Designing an antibody against a BON domain protein

Our target is a BON domain-containing protein from Nitrospirillum amazonense. The site is a largely helical surface with exposed aromatic side chains, bordered by loops carrying polar and charged residues.

The target sequence, which may be one domain of the protein, is: MPRLPEVPLAFVVSAALRRHSLLSLQWLSVSGTGSEVTLRGRVDNWPLRTLAEHIAWAVPGVARVHNLVDVEP

We start from an antibody Fv with these heavy and light chains: VH: QVQLVQSGAEVKKPGASVKVSCKASGYTSTAYVMHWVRQAPGQGLEWMGYIDLFSGSPEYNQKFKDRVTMTRDTSTSTVYMELSSLRSEDTAVYYCARYNFLTDENFYWGQGTLVTVSS VL: DVVMTQSPLSLPVTLGQPASISCRSSQSLLDSRGNNWLHWFQQRPGQSPRRLIYKASNRASGVPDRFSGSGSGTDFTLKISRVEAEDVGVYYCSQFLKLPLTFGGGTKVEIK

Predicted starting complex, target first:
Amino acid sequence: MPRLPEVPLAFVVSAALRRHSLLSLQWLSVSGTGSEVTLRGRVDNWPLRTLAEHIAWAVPGVARVHNLVDVEP
Amino acid sequence: QVQLVQSGAEVKKPGASVKVSCKASGYTSTAYVMHWVRQAPGQGLEWMGYIDLFSGSPEYNQKFKDRVTMTRDTSTSTVYMELSSLRSEDTAVYYCARYNFLTDENFYWGQGTLVTVSS
Amino acid sequence: DVVMTQSPLSLPVTLGQPASISCRSSQSLLDSRGNNWLHWFQQRPGQSPRRLIYKASNRASGVPDRFSGSGSGTDFTLKISRVEAEDVGVYYCSQFLKLPLTFGGGTKVEIK
């Protein structure tokens, strides 16, 4: 049951990624509509790519994550 | 102490599918992925993919993308790897291996499951 | 894909003597934070692999201090300072920087 105008999940996910200390210097962007989000950008290693997706999945209301992040050290 | 217990050995005919299970005990972190790695007789190690144990989202080696499916059942702490359209070169020991992608210090392997593909 | 090349393929050693295994990657394994994403695994006869060294030089928990790793970028070395009978097996290097994860061809350590 909504209480207030909904913030798009892409904005919530993007904020969560920016706050994470291991990802704060990585170039990541988030798009999407409804409960689906898409991750793009570049990270140093595959564990950081997995971390980014994990953070997106942890946001309440996210039902699908499409991970297009590249590993480019 | 983490223990990964895999299902028993299997003998399959070409064209069939095999589904290998890997049960993890005692995990308390959401930062785990389960890798699957196979080893043909007398050969080295080959990475097949992983599944994120929190989300269930898989990543596959493109070599296997069309034939491999990884799933997990959180209620039983069990991960499955299914390989379809089997051929003789798929004969191998298949390992699950759990990795903590945040700490990088935890990496434990199952005992292996021999899959033999013969006519 | 990152190709991992090990040498030698076979390494007969005398008990109590040192052993050294070389691993080379086709691309640098160094990330922008200075970590080398290179691991060493040991597979004793009839057993599953276990990780000995992570990120080039860090010993995994429970691994004896006679094992050490060194190197950076594309050239890495695993050393056993004094080989014991239990060290017989195949040793693999692996890169964990990029997917697909890839392994070297292995080095079989035997007591002569």
């Amino acid at each position: 049951m909504p209480r207030l105008p909904e913030v798009p999940l892409a904005f919530v996910v993007s904020a969560a990624l920016r706050r994470h200390s291991l990802l704060s210097l990585q170039w990541l962007s988030v798009s999407g509509t409804g409960s689906e989000v898409t991750l793009r950008g570049r990270v140093d290693n595959w564990p950081l790519r997995t971390l980014a997706e994990h953070i997106a999945w942890a946001v309440p209301g996210v039902a699908r994550v499409h991970n297009l992040v590249d590993v480019e050290p | 102490q983490v223990q990964l217990v895999q299902s028993g050995a299997e003998v399959k005919k070409p064209g069939a599918s095999v589904k290998v299970s890997c049960k993890a005990s005692g995990y308390t972190s959401t930062a785990y992925v389960m890798h699957w790695v196979r080893q043909a007789p007398g050969q080295g190690l080959e990475w097949m993919g992983y599944i994120d144990l929190f989300s269930g989202s898989p990543e596959y080696n493109q070599k296997f993308k069309d034939r491999v499916t990884m799933t997990r059942d959180t209620s039983t702490s069990t991960v499955y790897m299914e390989l379809s359209s089997l051929r003789s070169e798929d004969t191998a020991v298949y390992y699950c291996a759990r990795y903590n992608f945040l700490t990088d210090e935890n990496f434990y392997w199952g005992q292996g499951t021999l899959v033999t593909v013969s006519s | 894909d990152v190709v991992m090349t090990q040498s030698p393929l076979s390494l007969p050693v005398t008990l109590g003597q040192p052993a050294s295994i070389s691993c080379r990657s086709s691309q640098s394994l160094l990330d922008s934070r200075g970590n080398n994403w290179l691991h060493w695994f040991q597979q004793r006869p009839g057993q599953s692999p276990r990780r000995l060294i992570y990120k080039a030089s860090n010993r995994a928990s429970g691994v004896p201090d006679r094992f050490s790793g060194s190197g950076s970028g594309t050239d890495f070395t695993l050393k056993i300072s004094r080989v014991e009978a239990e060290d017989v097996g195949v040793y693999y290097c692996s890169q964990f920087l990029k997917l697909p994860l890839t392994f070297g061809g292995g080095t079989k350590v035997e007591i002569k």

Numbering is sequential along each chain. All structures and outcomes here are computed predictions, untested by experiment.

At the start, both antibody chains surround target Trp46. The heavy chain also covers the helix from target Thr50 to Ala58, while the light chain meets target Asp44, Asn45 and Pro73. Each trial mutates the best design so far, which we call the reference, and is compared with it.

The first trial changes heavy Asp52 to Ser and light Ser32 to Arg. Predicted affinity stays about the same. The serine hydrogen-bonds to target His54, and the arginine replaces a hydrogen bond to target Asp44 with a salt bridge. Heavy Val33, though, loses touch with target Trp46. Gains and losses may cancel, and we keep the starting design.

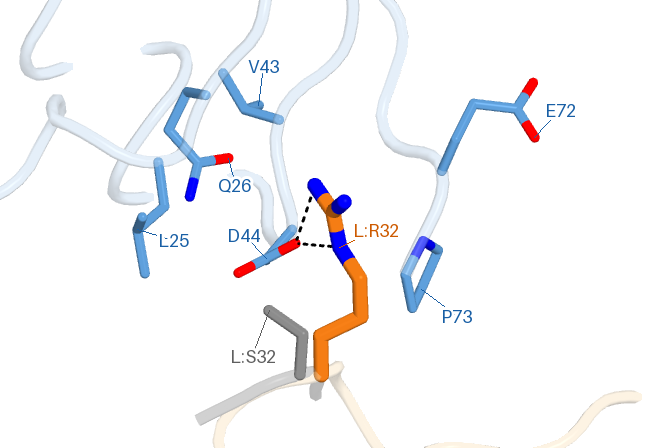
Light Ser32 to Arg near target Asp44 and Pro73, with the old side chain gray, the new one orange and the target's residues blue. Dashes in these pictures mark polar contacts in a single prediction; a bond that most other predictions lack is treated as absent in the text.

Trial two combines heavy Glu59 to Tyr, heavy Phe101 to Gln and light Arg33 to Val, and is predicted to bind worse. The tyrosine gives up a salt bridge to target Arg49, the glutamine only grazes the helix that phenylalanine covered, and the valine loses a hydrogen bond to the backbone of target Leu22. Any of these could contribute.

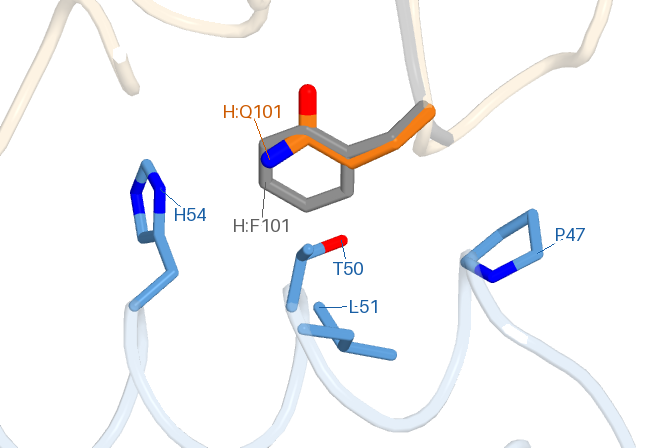
Heavy Phe101 to Gln, with target Pro47, Thr50, Leu51 and His54.

Next come heavy Ser55 to Gly and light Trp37 to Arg, a pair expected to hurt greatly. The serine lay against target Trp57, and the framework tryptophan against target Asn45 and Pro47. Replacing a broad ring with a flexible, charged chain may remove support, but the variant cannot be placed reliably enough to tell.

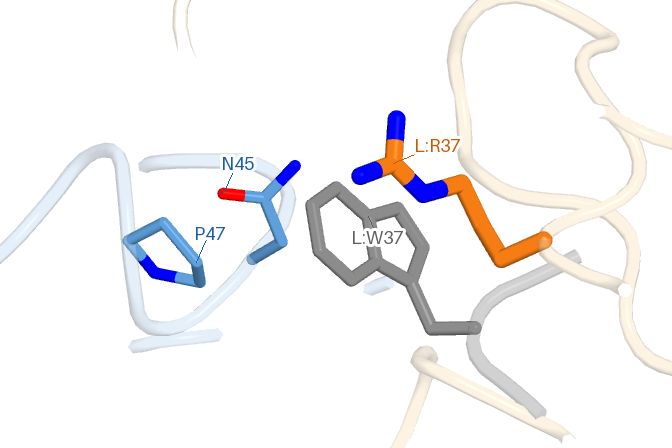
Light Trp37 to Arg, beside target Asn45 and Pro47.

With heavy Val33 to Met, light Arg33 to Asn and light Leu97 to Phe in trial four, predicted affinity decreases. The methionine and phenylalanine add contacts, but the asparagine loses arginine's bond to target Leu22. Heavy Thr30, Tyr50 and Ser57 also lose their hydrogen bonds to the helix, although heavy Asp52 gains one. Extra bulk apparently does not compensate.

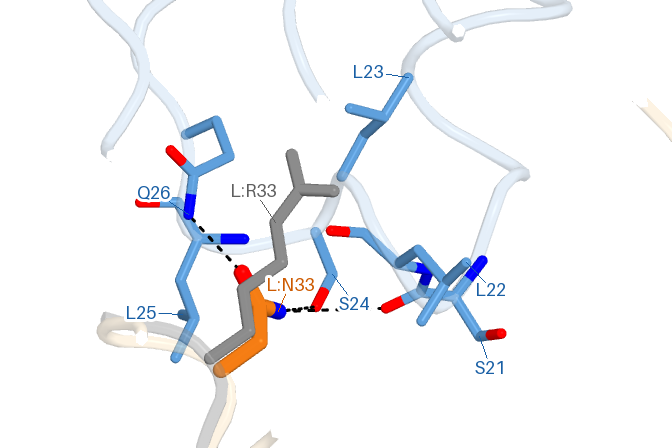
Light Arg33 to Asn near target Leu22 and Leu25, with the old binder laid onto the new pose.

Trial five changes heavy Tyr50 to Gln, heavy Phe101 to Asp and light Ser32 to Arg. This design is predicted to bind better. Glutamine, whose amide can both donate and accept hydrogen bonds, bonds to target Trp46 as well as Thr50. The arginine pairs with target Asp44 and reaches the backbone of Glu72.

The aspartate keeps only target Pro47, but heavy Tyr32 now covers target Thr50, Leu51 and His54, where the phenylalanine used to be. Shrinking one residue may let another take over its surface. We cannot credit any single mutation, and all three enter the new reference.

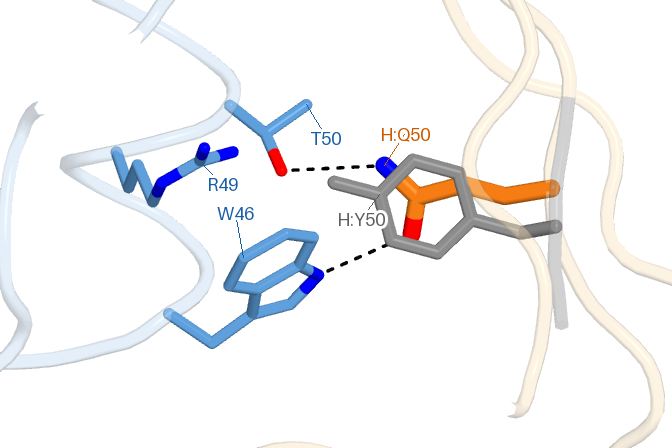
Heavy Tyr50 to Gln, with target Trp46, Arg49 and Thr50.

In trial six, we have light Asp31 to Lys, light Leu97 to Ile and light Leu101 to Gln. Predicted affinity decreases sharply. Lysine might seem a natural partner for nearby target Asp44, but the aspartate it replaces was hydrogen-bonded to target Asn45. Light Leu97 also sat against that asparagine. With no dependable model of the new complex, the cause stays open.

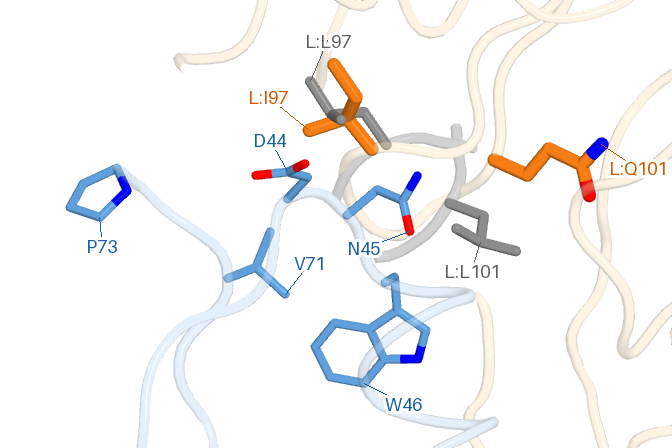
Light Leu97 to Ile and Leu101 to Gln, with target Asn45, Trp46 and Pro73.

Trial seven brings heavy Ser55 to Gly, heavy Leu102 to Ile and light Asp31 to Tyr, and is predicted to bind far worse. The leucine fitted among target Leu22, Pro47, Leu48 and Leu51. Isoleucine branches closer to the backbone and may suit that hydrophobic patch less well. However, the other mutations also replace contacting residues, and the new pose is uncertain.

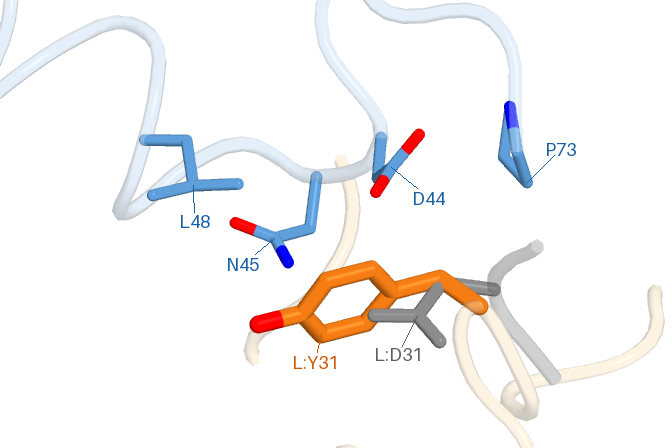
Light Asp31 to Tyr near target Asp44 and Asn45, with the variant laid onto the earlier design's pose.

Heavy Tyr32 to Ser, light Leu97 to Gly and light Leu99 to Ile make up trial eight. Together they are expected to hurt badly. The serine finds no lasting contact on the helix that tyrosine covered. The glycine keeps the backbone hydrogen bond to target Trp46 but loses leucine's contact with Asn45 and Pro73, while the isoleucine still meets Trp46. Lost side-chain packing is the likely cost.

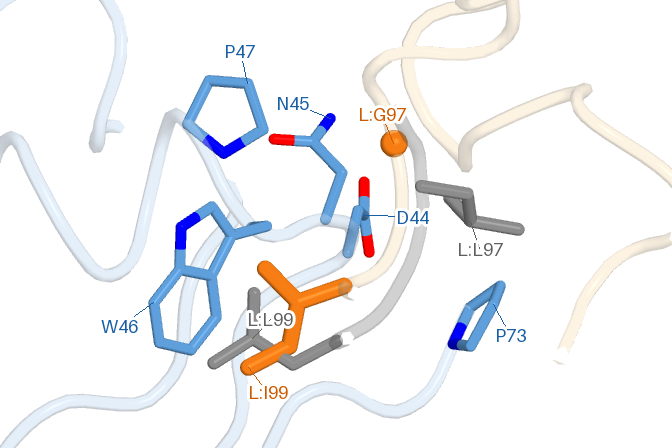
Light Leu97 to Gly and Leu99 to Ile, around target Asn45, Trp46 and Pro73.

Trial nine takes heavy Gln50 to Leu, heavy Asp52 to Ser and light Leu97 to Arg, and predicted affinity decreases steeply. Leucine cannot make glutamine's hydrogen bonds to target Trp46 and Thr50, and the aspartate was bonded to target His54. Disturbing these bonds may matter, though no trustworthy pose emerges to show it.

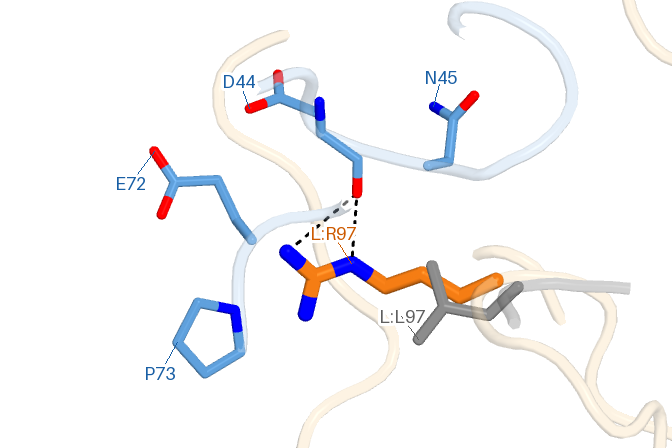
Light Leu97 to Arg, with target Asp44, Asn45 and Pro73.

For heavy Leu102 to Tyr and light Leu99 to Phe, in trial ten, the prediction is much worse binding. The tyrosine keeps target Leu22 and Leu48 but loses Pro47 and Leu51. The phenylalanine leaves target Trp46 and merely brushes Thr50. Both rings are larger than leucine yet engage less of the target, suggesting that shape matters here.

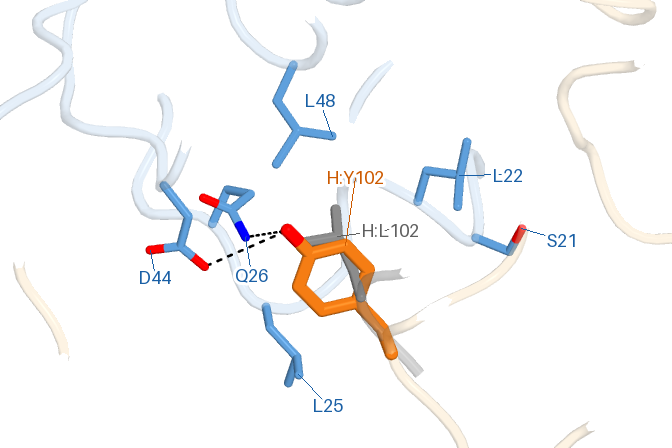
Heavy Leu102 to Tyr near target Leu22 and Leu48, with the old binder laid onto the new pose.

Trial eleven pairs heavy Phe54 to Leu with light Phe96 to Met. Predicted affinity increases. The leucine keeps contact with target His54 and Ala58 and adds Trp57, so a smaller, branched side chain may fit better beside those rings. The methionine, like the phenylalanine before it, only skims target Trp46 and Pro47. The contacts point toward the leucine without isolating its effect, and both mutations join the reference.

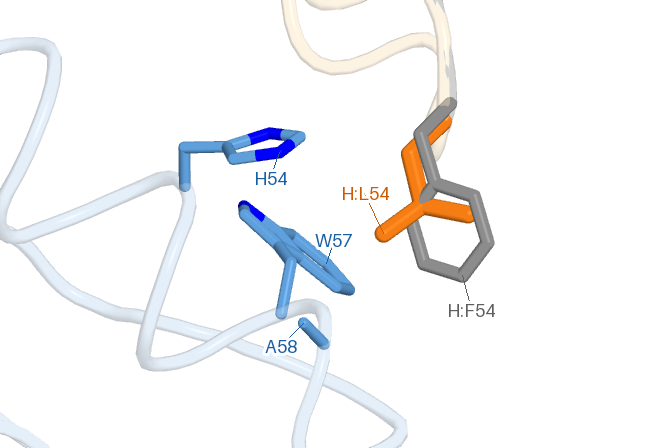
Heavy Phe54 to Leu, with target His54, Trp57 and Ala58.

Now take heavy Tyr32 to Ser, heavy Leu102 to Ile and light Leu30 to Asn. This twelfth variant is predicted to bind far worse. Its placement is unclear, but the two heavy residues covered adjoining patches around target Leu51, whereas light Leu30 hardly reached the target. That makes the heavy mutations the likelier causes.

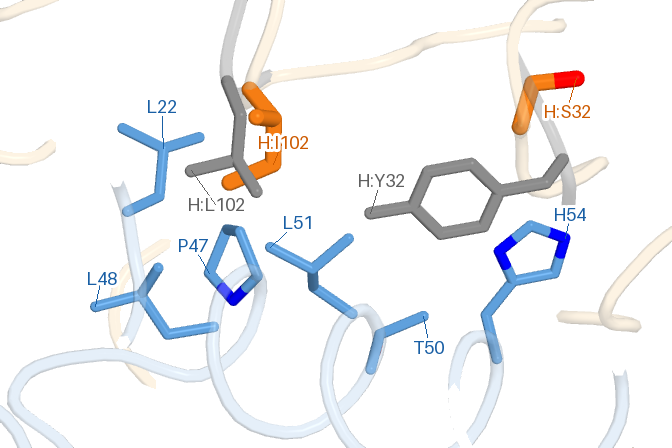
Heavy Leu102 to Ile and Tyr32 to Ser, with target Leu22, Leu51 and His54.

In trial thirteen, heavy Asp52 to Ser and heavy Leu54 to Gly are expected to hurt severely. Both original residues met target His54. Glycine has no side chain to lay against the helix and may also loosen the loop, although the new arrangement is too uncertain to read.

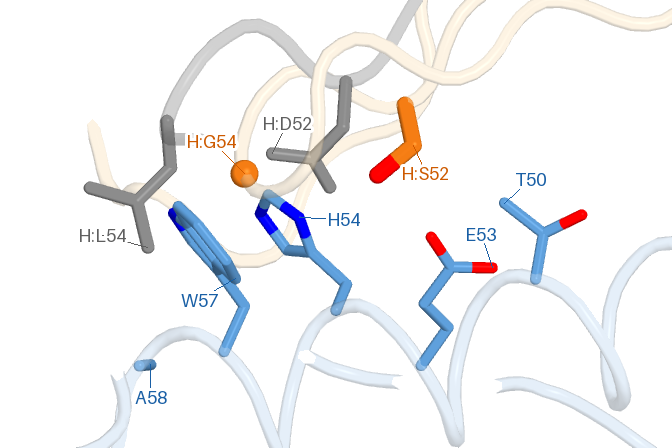
Heavy Leu54 to Gly and Asp52 to Ser, beside target His54, Trp57 and Ala58.

Trial fourteen changes heavy Val33 to Ile and light Arg32 to Lys, and predicted affinity decreases. The isoleucine settles against target Thr50, while heavy Leu54 loses target Trp57. The lysine rests on target Pro73, without arginine's salt bridge to Asp44 or its bond to the Glu72 backbone. Positive charge alone seems insufficient, perhaps because those bonds need arginine's reach and flat, branched tip.

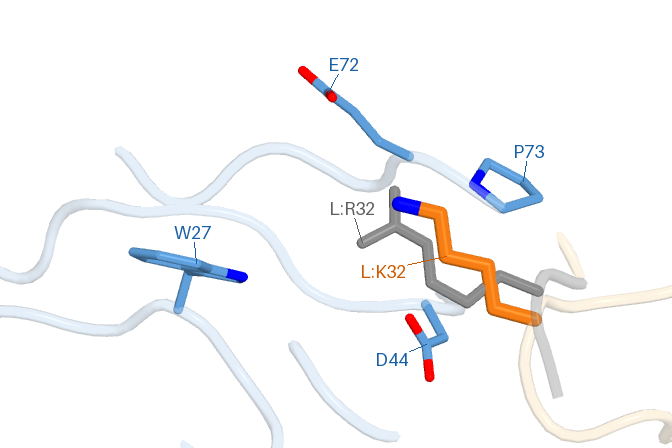
Light Arg32 to Lys, with target Asp44, Glu72 and Pro73.

Trial fifteen, with heavy Gln50 to Tyr, heavy Asp52 to Ser and heavy Asp101 to Phe, is predicted to bind much worse. The starting aromatics return, as do several contacts around target Trp46. But the hydrogen bonds from glutamine to target Trp46 and from heavy Asp52 to target His54 disappear, and heavy Tyr32 leaves the helix. This supports the idea that heavy Phe101 and Tyr32 compete for one surface.

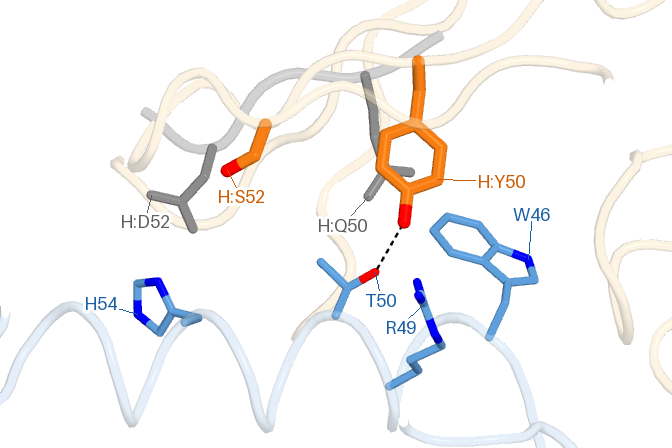
Heavy Gln50 to Tyr and Asp52 to Ser, with target Trp46, Thr50 and His54.

Heavy Asp52 to Thr, heavy Leu54 to Tyr and light Leu30 to Ile follow in trial sixteen, with a large decrease in predicted affinity. Both heavy positions face target His54, where tyrosine's bulk and hydroxyl might be awkward. The complex is not modelled with confidence, so that remains a guess.

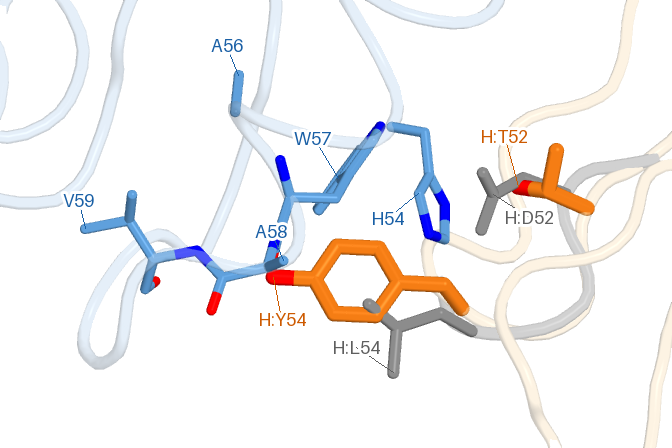
Heavy Leu54 to Tyr and Asp52 to Thr near target His54 and Trp57, with the variant laid onto the earlier design's pose.

In trial seventeen, heavy Ser57 to Arg and light Arg33 to His leave predicted affinity essentially unchanged. The new arginine forms a salt bridge with target Glu53 but approaches the like charge of target Arg49. The histidine trades a salt bridge with target Asp44 for a hydrogen bond, and light Asp31 loses its bond to target Asn45. These effects may balance, and the reference stays.

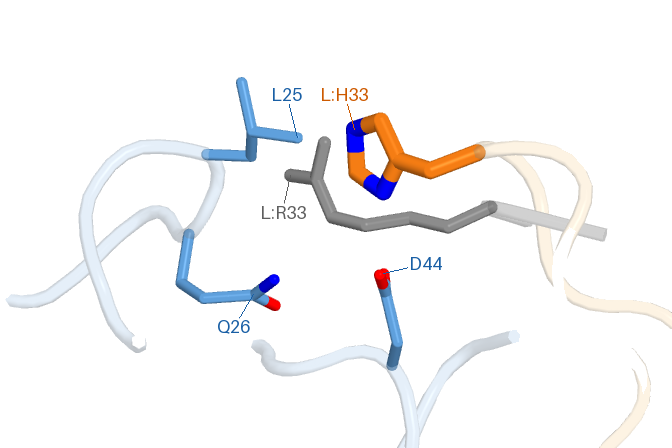
Light Arg33 to His, with target Leu25, Gln26 and Asp44.

Trial eighteen combines heavy Leu54 to Tyr and light Asp31 to Asn, which is expected to hurt greatly. Asparagine should ease repulsion from target Asp44 and could still bond to Asn45, so suspicion falls on the tyrosine, which replaces leucine against the helix. Yet without a reliable pose, we cannot clear either mutation.

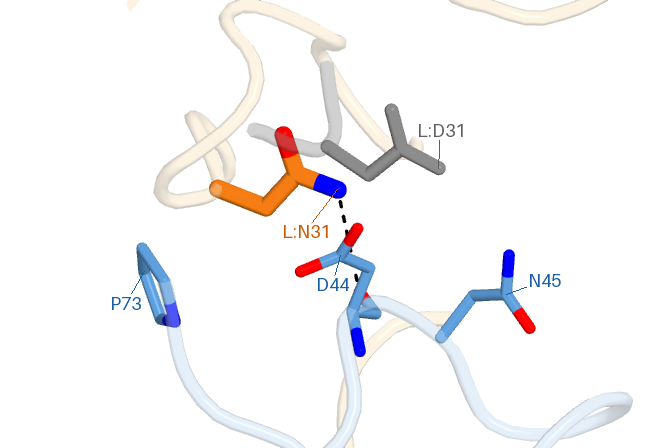
Light Asp31 to Asn, with target Asp44, Asn45 and Pro73.

The best design is therefore the one from trial eleven, predicted to bind far better than the start. It carries heavy Tyr50 to Gln, Phe54 to Leu and Phe101 to Asp, with light Ser32 to Arg and Phe96 to Met.

Its sequence is: VH: QVQLVQSGAEVKKPGASVKVSCKASGYTSTAYVMHWVRQAPGQGLEWMGQIDLLSGSPEYNQKFKDRVTMTRDTSTSTVYMELSSLRSEDTAVYYCARYNDLTDENFYWGQGTLVTVSS VL: DVVMTQSPLSLPVTLGQPASISCRSSQSLLDRRGNNWLHWFQQRPGQSPRRLIYKASNRASGVPDRFSGSGSGTDFTLKISRVEAEDVGVYYCSQMLKLPLTFGGGTKVEIK

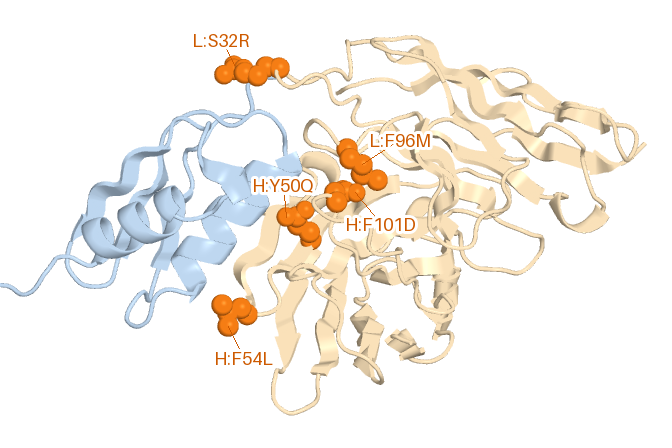
The whole final complex, with the target pale blue, the binder pale orange and side chains that differ from the start as orange spheres.

So what does this target want? Around target Trp46, the predictions favor hydrogen bonds from heavy Gln50 and the backbone of light Leu97, with light Leu99 alongside. On the helical surface, they favor an aromatic at heavy 32, leucines at heavy 54 and 102, a hydrogen-bonding Asp at heavy 52, and a small residue such as Asp at heavy 101. Among charged partners, they favor light Arg32 for target Asp44 and the Glu72 backbone, and heavy Glu59 for target Arg49.

The predictions disfavor trimming the packing residues to Gly or Ser, swapping the interface leucines for aromatic rings, and replacing light Asp31 or Trp37. Because mutations always came in groups, each preference is an inference, but together they suggest that fit and well-placed hydrogen bonds matter more here than bulk.